Client: The target is a bacterial quercetin dioxygenase-like cupin family protein: MDTLIRRAEARRTTTPNATMTTFASPTQGASRQALWRVEMAPGAAGPDHVMAGEQIWAVVAGAARVEVAGEVADLGPGDTLVLPAGVLRRIHADADRGLEAVVTGPGDDTASGPGREPVVPPWIA

The starting antibody Fv, numbered sequentially along each chain, is: VH: EVQLVQSGAEVKKPGASVKVSCKASGYTFAGYPMHWVRQAPGQGLEWIGGILPLFDQTFYRRKFQGRVTMTADTSTSTVYMELSSLRSEDTAVYYCARLKDHSDSGFGYWGQGTLVTVSS VL: DVQVTQSPSSLSASVGDRVTITCRSSQSLLDLDGNNFLSWYLHKPGKAPQLLIYEASNRASGVPDRFSGSGSGTDFTLTISSLQPEDFATYYCQQLYELPYTFGQGTKVEIK

Here is the predicted structure of the unmutated complex.
């Protein structure tokens, strides 16, 4: 059944600052949306970056400080943050508890760093 | 097909620096981390670090902090690893490597290796 | 950091023998979804390492089915069911559960 994706079929992508476990995406269940878990070790910080599409971050465990569009949001378990398309963001995991969140966004979404062409990140594709 | 082609062998004196290149083709270069692994004579494999070109994010094993610099040039799809303050124990074959698909897949793609010899 | 330790360090075997190599991790490599982040490689002098097994038990593309991996958590095994002449090499396990990635010290398999 192509629409049922078993727990063991989730795929994992590790970057220096985070581990992403993709549950569904265009290449995993033929979805136009992507759904993944982000895990960040205590004190980890992601890069400043921009996404072409909107993302929704739902915190499951730990905590985060999110810099978004020049403002700061502090998140804990059960909190949900909507990250608008096209705005600069950076995620900081809590120094003691780290971060576990579930994230969704467009399956064709792209990320951009300074001076670089947009690409679809592997955990979204 | 994914290919990783490295620069040629180097002979260096202690205290010098070496810069090894790895040119990638056959995939979306910026989206996948490139890793570096070395093997000294008579020793096992040792992970050095990696770079995600999309964000210029690097992560280095602690023993190499301060001596290694990894950079990426997306216009040429090339990663560089520079190791400074070379010592005789840095004599090794250096490999660039990429995960097969994602992090749980192991290193499925390897460059051919670059021998770096550090001797007086 | 996560450490992985292989046993034995070396072994001698004849063509056709069953060979078993173990890898122990200093902590569990089992993630939240029940997958084990351990890989096995074959390495011959003058060649790049070759991925054999990923996620403890999955063979990489083109790898003969005489190679199999098993285990979970902290204890893992690579088995070669019938050793062939081309299989003498050094074998490495590697954890990919967290950075820094680490390799076992290697197991050299020699043909008698």
């Amino acid at each position: 059944m192509d629409t049922l994706i078993r727990r063991a079929e989730a795929r994992r992508t590790t970057t220096p600052n985070a581990t992403m476990t993709t549950f569904a995406s265009p290449t995993q269940g033929a979805s136009r949306q992507a759904l993944w878990r982000v895990e960040m070790a205590p004190g980890a910080a992601g890069p400043d970056h921009v996404m072409a599409g909107e993302q929704i971050w739902a915190v499951v465990a730990g905590a985060a400080r999110v810099e978004v569009a020049g403002e700061v949001a502090d998140l804990g378990p059960g909190d949900t943050l909507v990250l608008p398309a096209g705005v600069l963001r950076r995620i900081h995991a809590d120094a003691d508890r780290g971060l576990e969140a579930v994230v969704t966004g467009p399956g064709d979404d792209t990320a951009s760093g300074p001076g670089r062409e947009p690409v679809v990140p592997p955990w979204i594709a | 097909e994914v290919q990783l082609v490295q620069s040629g062998a180097e002979v260096k004196k202690p205290g010098a620096s070496v810069k090894v290149s790895c040119k990638a083709s056959g995939y979306t270069f910026a989206g996948y981390p490139m890793h570096w692994v070395r093997q000294a004579p008579g020793q096992g494999l040792e992970w050095i670090g990696g770079i995600l070109p999309l964000f210029d994010q690097t992560f280095y094993r602690r023993k190499f902090q301060g001596r290694v610099t990894m950079t990426a040039d997306t216009s040429t799809s090339t990663v560089y690893m520079e190791l400074s303050s070379l010592r005789s124990e840095d004599t090794a074959v250096y490999y660039c490597a990429r995960l097969k698909d994602h992090s749980d897949s192991g290193f499925g793609y390897w460059g051919q290796g670059t021998l770096v010899t550090v001797s007086s | 950091d996560v450490q992985v330790t292989q046993s034995p360090s070396s072994l001698s075997a004849s063509v056709g023998d069953r060979v078993t190599i173990t890898c122990r991790s200093s902590q569990s490599l089992l993630d939240l979804d029940g997958n084990n982040f351990l890989s096995w490689y074959l390495h011959k002098p003058g060649k790049a390492p070759q991925l054999l097994i990923y996620e403890a038990s999955n063979r990489a593309s083109g790898v003969p089915d005489r190679f199999s991996g098993s285990g979970s958590g902290t204890d893992f095994t690579l088995t070669i069911s019938s050793l062939q002449p081309e299989d003498f090499a050094t074998y490495y396990c590697q954890q990919l559960y967290e950075l820094p990635y680490t390799f076992g010290q290697g197991t050299k398999v020699e043909i008698k």

Consultant: Nothing here is measured; all structures and effects on binding are computed predictions.

Client: Do heavy-chain H:Y32W and light-chain L:G34P push predicted affinity up or down?

Consultant: Down. H:Tyr32, in CDR-H1, rests against the target's Pro122, whereas tryptophan finds no lasting partner. In CDR-L1, L:Gly34 has no stable contact and proline only grazes the target's Ala8. Either replacement could be responsible. The starting design remains the baseline.

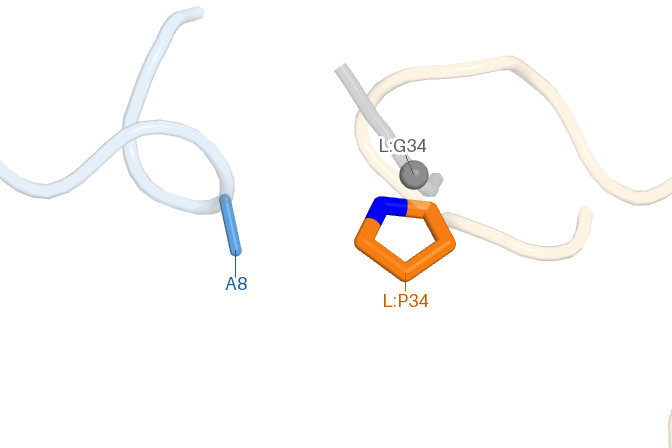
L:G34P beside Ala8, with the old side chain gray, the new one orange and target residues blue. Only one of the repeated predictions is pictured each time, with dashes for its possible hydrogen bonds; the text counts only contacts that most of the models share.

Client: Does H:D104W sacrifice modelled binding strength?

Consultant: Yes, heavily. H:Asp104, in CDR-H3, only brushes the target's Arg12, yet the mutant cannot be placed reliably. Tryptophan may be too bulky, or the negative charge may matter.

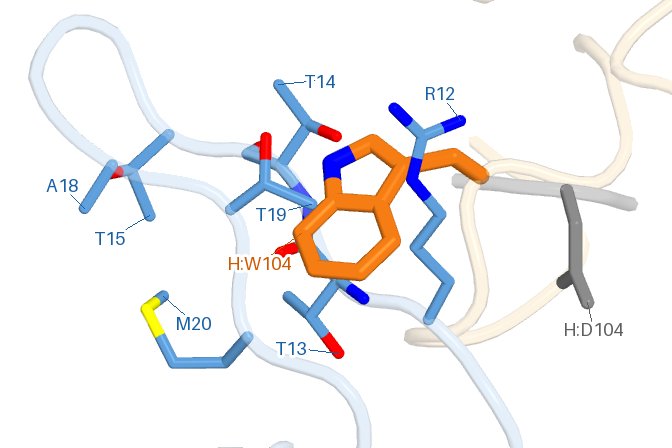
H:D104W laid onto the baseline's pose, near target residues including Arg12 to Thr15.

Client: Is H:L52V harmful or helpful to the predicted complex?

Consultant: Very harmful. H:Leu52, in CDR-H2, lies against the target's Thr15, and with valine no dependable binding arrangement emerges. The shorter, beta-branched side chain may fail to reach.

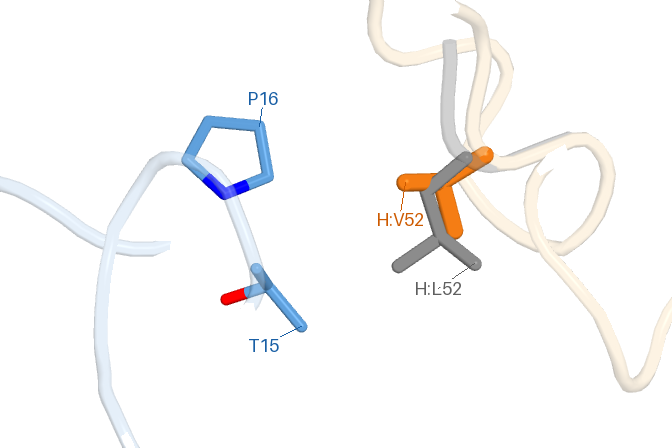
H:L52V beside the target's Thr15 and Pro16.

Client: What is the expected effect of H:D56Y and L:Y97W on binding?

Consultant: They are expected to diminish binding. In CDR-H2, H:Tyr56 still lies against the target's Arg116 but cannot form aspartate's salt bridge. In CDR-L3, L:Trp97 keeps the backbone hydrogen bond to Arg12, while L:Leu32 loses contact with Arg37. The missing charge pair is a plausible cause, though neither replacement is isolated.

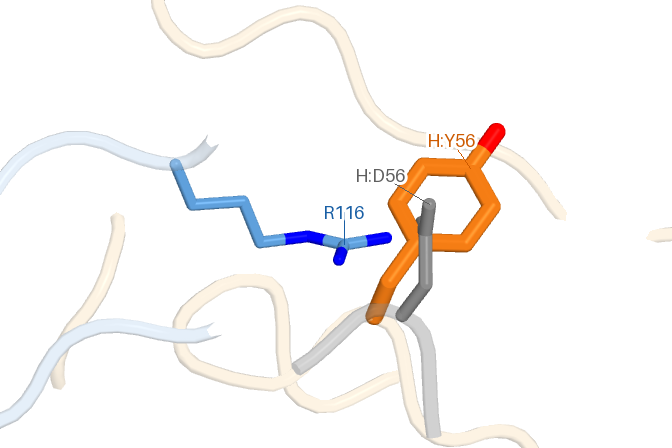
H:D56Y beside the target's Arg116.

Client: Does H:F55L push predicted affinity up or down?

Consultant: Down, so the starting design is still the baseline. The CDR-H2 ring packs against the target's Pro47, His49 and Ala111, while leucine merely skims Pro47, His49 and Arg116. Although H:Asp104 gains contact with Thr13, this patch seems to need a broad ring.

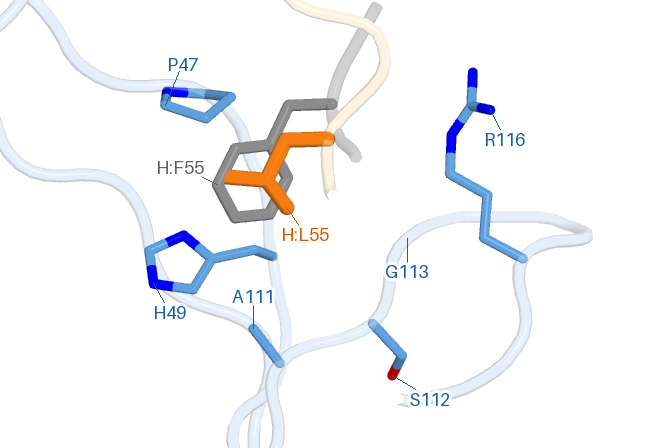
H:F55L among target residues including Pro47, His49, Ala111 and Arg116.

Client: Do H:L54F and L:L32R sacrifice computed binding strength?

Consultant: No, predicted strength improves greatly, and both enter the baseline. In CDR-L1, L:Arg32 keeps leucine's contacts with the target's Arg7 and Arg37 and adds salt bridges to Glu39 and Glu100, which probably outweigh the like charge of Arg37. In CDR-H2, H:Phe54 retains Ala111 and Val119 and adds Ser112. This mutant alone cannot divide the credit.

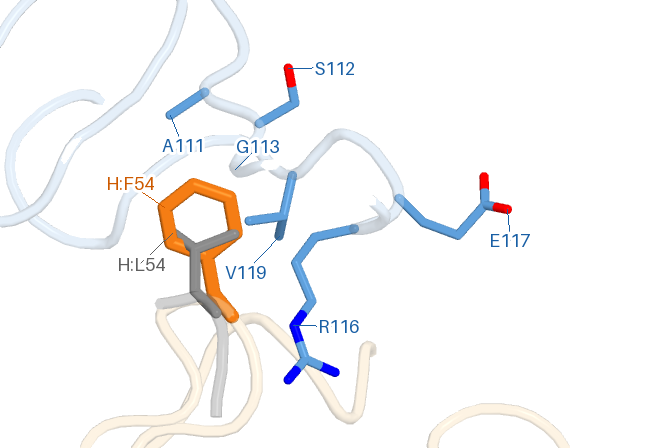
H:L54F near target residues including Ala111, Ser112 and Val119.

Client: Are H:Q57E and H:S103T harmful or helpful to the modelled complex?

Consultant: Harmful. Both original residues touch the target only lightly. H:Glu57 hydrogen-bonds to the target's Asn17 and meets Pro47, and H:Thr103 settles against Arg11. These added contacts do not explain the decline.

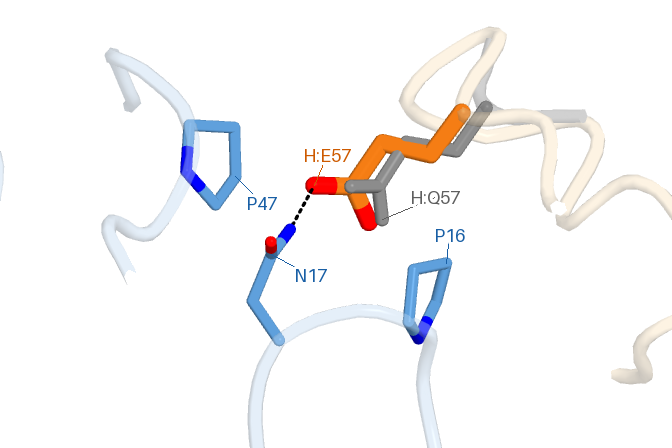
H:Q57E with the target's Pro16, Asn17 and Pro47.

Client: Briefly, what should H:P53I do to binding?

Consultant: It is expected to enhance binding, and joins the baseline. Proline and isoleucine alike only graze the target's Arg116. Nearby, however, H:Leu52 gains contact with Thr15, H:Phe54 with Pro121 and H:Gln57 with Pro16, though H:Phe55 loses Trp123. Removing proline's constraint may let CDR-H2 settle better.

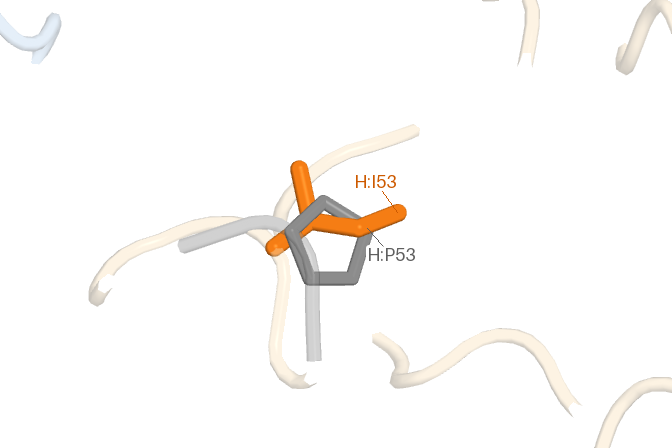
H:P53I, with no target residue close enough to draw.

Client: Does H:G31Y move computed affinity up or down?

Consultant: Down. This CDR-H1 glycine skims the target's Val119 and Pro122. Tyrosine presses against Val119 and Val120, but H:His102 loses Arg11, so the added bulk may disturb the fit elsewhere.

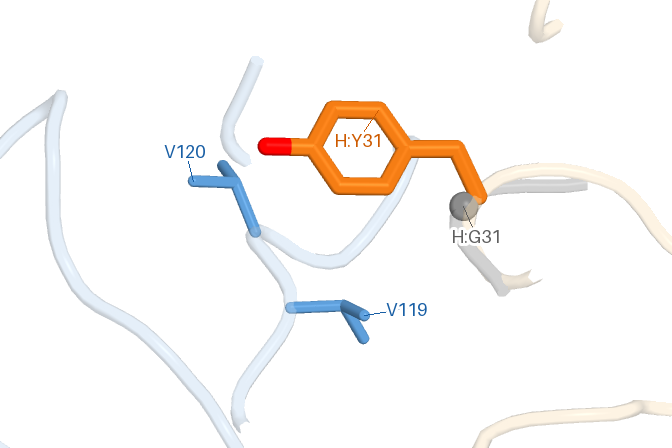
H:G31Y beside the target's Val119 and Val120.

Client: Does L:F37Y cost modelled binding strength?

Consultant: No, predicted strength is about the same. At this CDR-L1 position either ring lies against the target's Arg12, and the hydroxyl appears to add nothing. The baseline keeps phenylalanine.

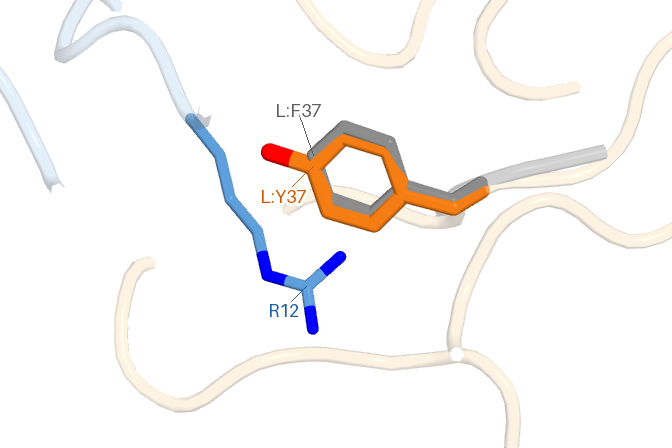
L:F37Y beside the target's Arg12.

Client: Do H:Q57L and L:Y97W harm or help the predicted complex?

Consultant: They harm it. H:Leu57 still meets the target's Pro16 but lacks glutamine's hydrogen bond to Asn17. L:Trp97 preserves tyrosine's contacts with Arg12, while CDR-H3 loses packing against Arg11 and Thr14. Either replacement may contribute.

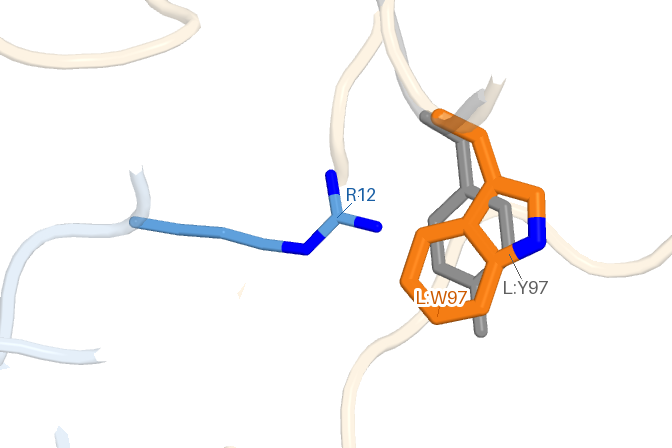
L:Y97W beside the target's Arg12.

Client: What effect is expected from H:F54L?

Consultant: Stronger predicted binding, so leucine returns to the baseline. It holds the target's Ala111, Val119 and Pro121 while giving up Pro122 and Trp123, and H:Phe55 picks up Trp123. The smaller residue may leave its neighbour more room. This also suggests that L:L32R drives the earlier paired gain.

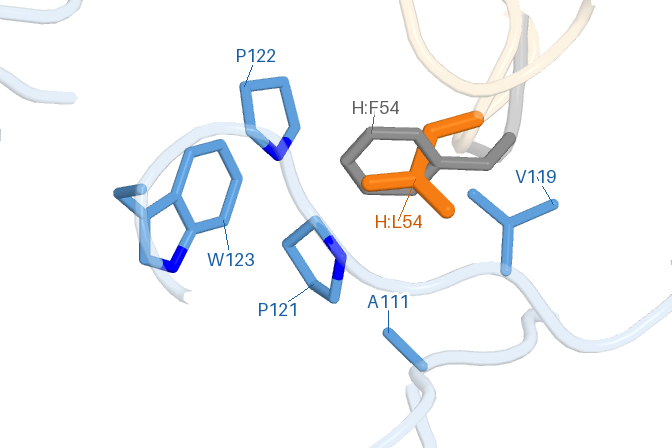
H:F54L with the target's Ala111, Val119, Pro121, Pro122 and Trp123.

Client: Do H:H102G and H:S103T push modelled affinity up or down?

Consultant: Neither direction, it seems, and the baseline stays. H:His102 leans on the target's Arg11 and Pro122 and makes a backbone hydrogen bond with Thr13; glycine keeps only faint contact. H:Thr103 meets Arg11 as serine does. The histidine ring looks dispensable, unless threonine compensates.

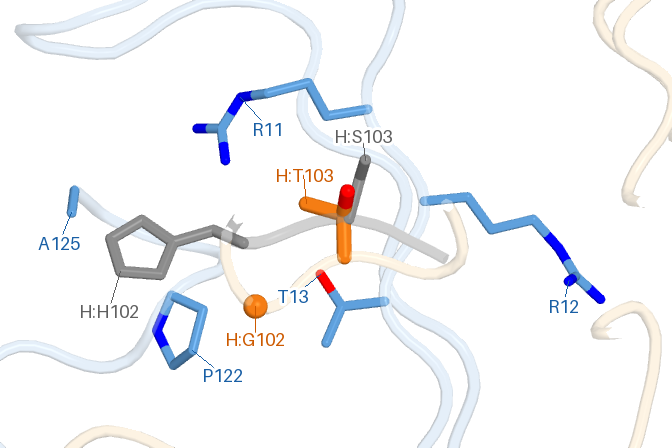
H:H102G and H:S103T near target residues including Arg11, Thr13 and Pro122.

Client: Do H:Q57A and H:S103D sacrifice predicted strength?

Consultant: Yes. Alanine gives up glutamine's contacts with the target's Pro16 and Asn17. H:Asp103 touches Arg11 less than serine does and forms no salt bridge, despite the opposite charges. H:Asp104 also loses packing against Thr14. The cost cannot be assigned to one replacement.

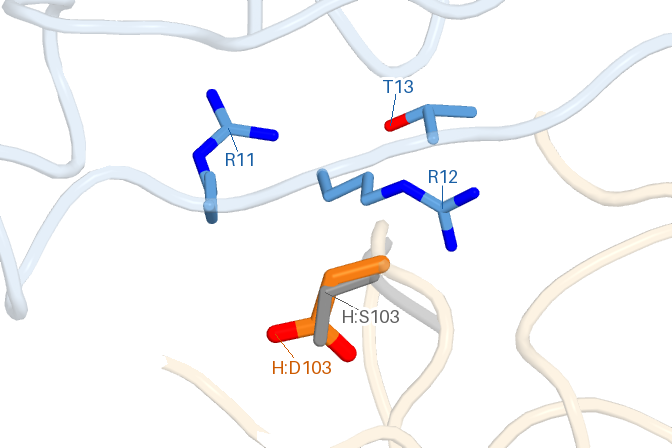
H:S103D beside the target's Arg11, Arg12 and Thr13.

Client: Is H:D104F harmful or helpful to the computed complex?

Consultant: Very harmful. In this baseline, H:Asp104 lies along the target's Arg12 to Thr14, with a salt bridge and backbone pairing to Arg12 and hydrogen bonds to Thr14. With phenylalanine, no trustworthy pose appears. Like tryptophan, it probably crowds a site suited to a small, charged group.

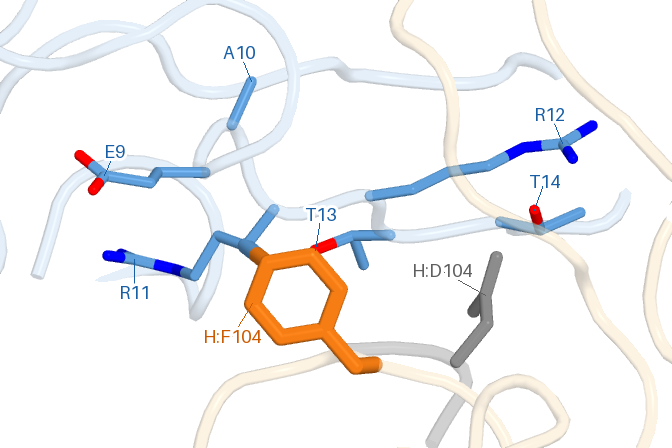
H:D104F beside the target stretch from Glu9 to Thr14.

Client: For my report, how should L:L99Y affect binding?

Consultant: Little effect is expected, so leucine stays. In CDR-L3, it rests on the target's Thr14 and Pro16. Tyrosine rests on Thr15 and Pro16 and hydrogen-bonds to Thr14's backbone, apparently an even trade.

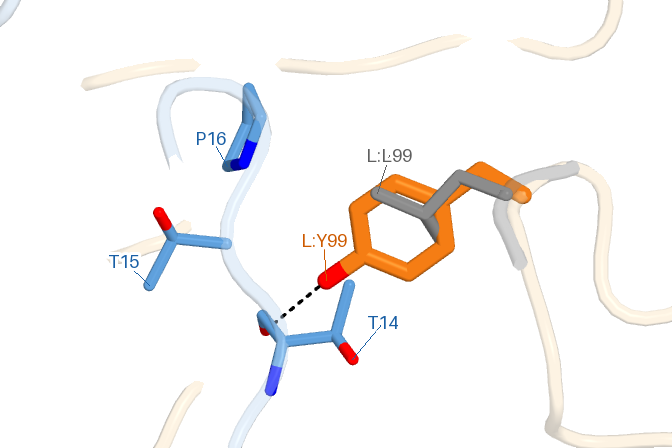
L:L99Y with the target's Thr14, Thr15 and Pro16.

Client: Do H:G31S and H:I53P send predicted affinity up or down?

Consultant: Down. Both positions remain barely in contact with the target, but H:Leu52 loses Thr15 and L:Asp31 loses Arg12. That fits the earlier preference for isoleucine over proline, though serine may contribute.

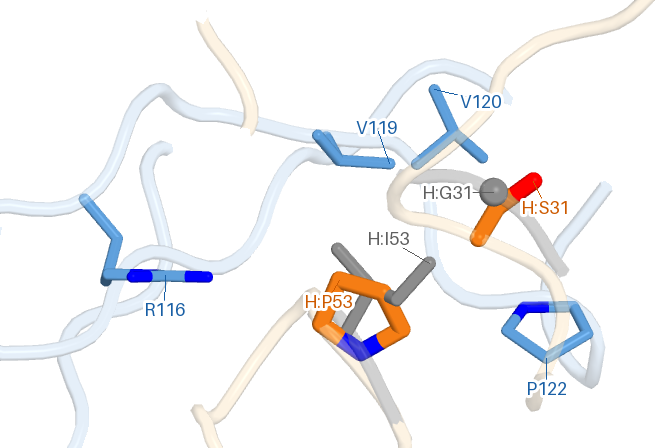
H:G31S and H:I53P with the target's Arg116, Val119, Val120 and Pro122.

Client: Which design is best overall?

Consultant: The one carrying H:P53I and L:L32R, predicted to bind far better than the start, with a confidently modelled interface: VH: EVQLVQSGAEVKKPGASVKVSCKASGYTFAGYPMHWVRQAPGQGLEWIGGILILFDQTFYRRKFQGRVTMTADTSTSTVYMELSSLRSEDTAVYYCARLKDHSDSGFGYWGQGTLVTVSS VL: DVQVTQSPSSLSASVGDRVTITCRSSQSLLDRDGNNFLSWYLHKPGKAPQLLIYEASNRASGVPDRFSGSGSGTDFTLTISSLQPEDFATYYCQQLYELPYTFGQGTKVEIK

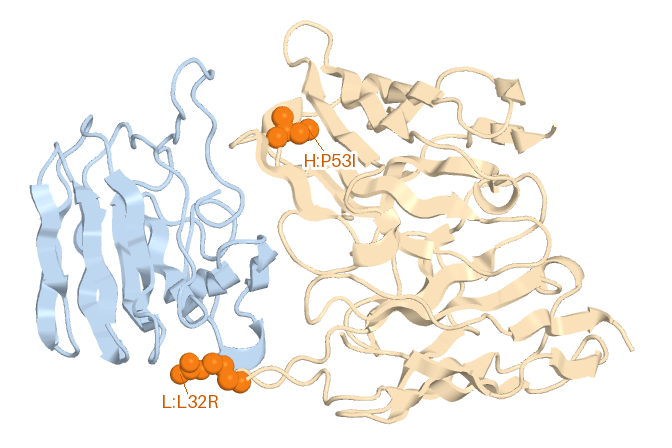
The final complex, with the target pale blue, the binder pale orange and side chains that differ from the start as orange spheres.

Client: What does this target want from a binder?

Consultant: The predictions favor a small, acidic H:Asp104 against the target's Arg12 to Thr14 strand, and a positive L:Arg32 reaching Glu39 and Glu100. In CDR-H2 they favor hydrophobic side chains of particular sizes: H:Leu52 on Thr15, H:Leu54 on Ala111, Val119 and Pro121, and aromatic H:Phe55 on Pro47, His49 and Trp123, supported by H:Ile53. Paired replacements suggest, less firmly, keeping acidic H:Asp56 near Arg116 and polar H:Gln57 near Asn17. Tyrosine is tolerated at L:37 and L:99. Above all, the predictions argue against large aromatics at H:104 and valine at H:52, followed by leucine at H:55, proline at H:53 and tyrosine at H:31.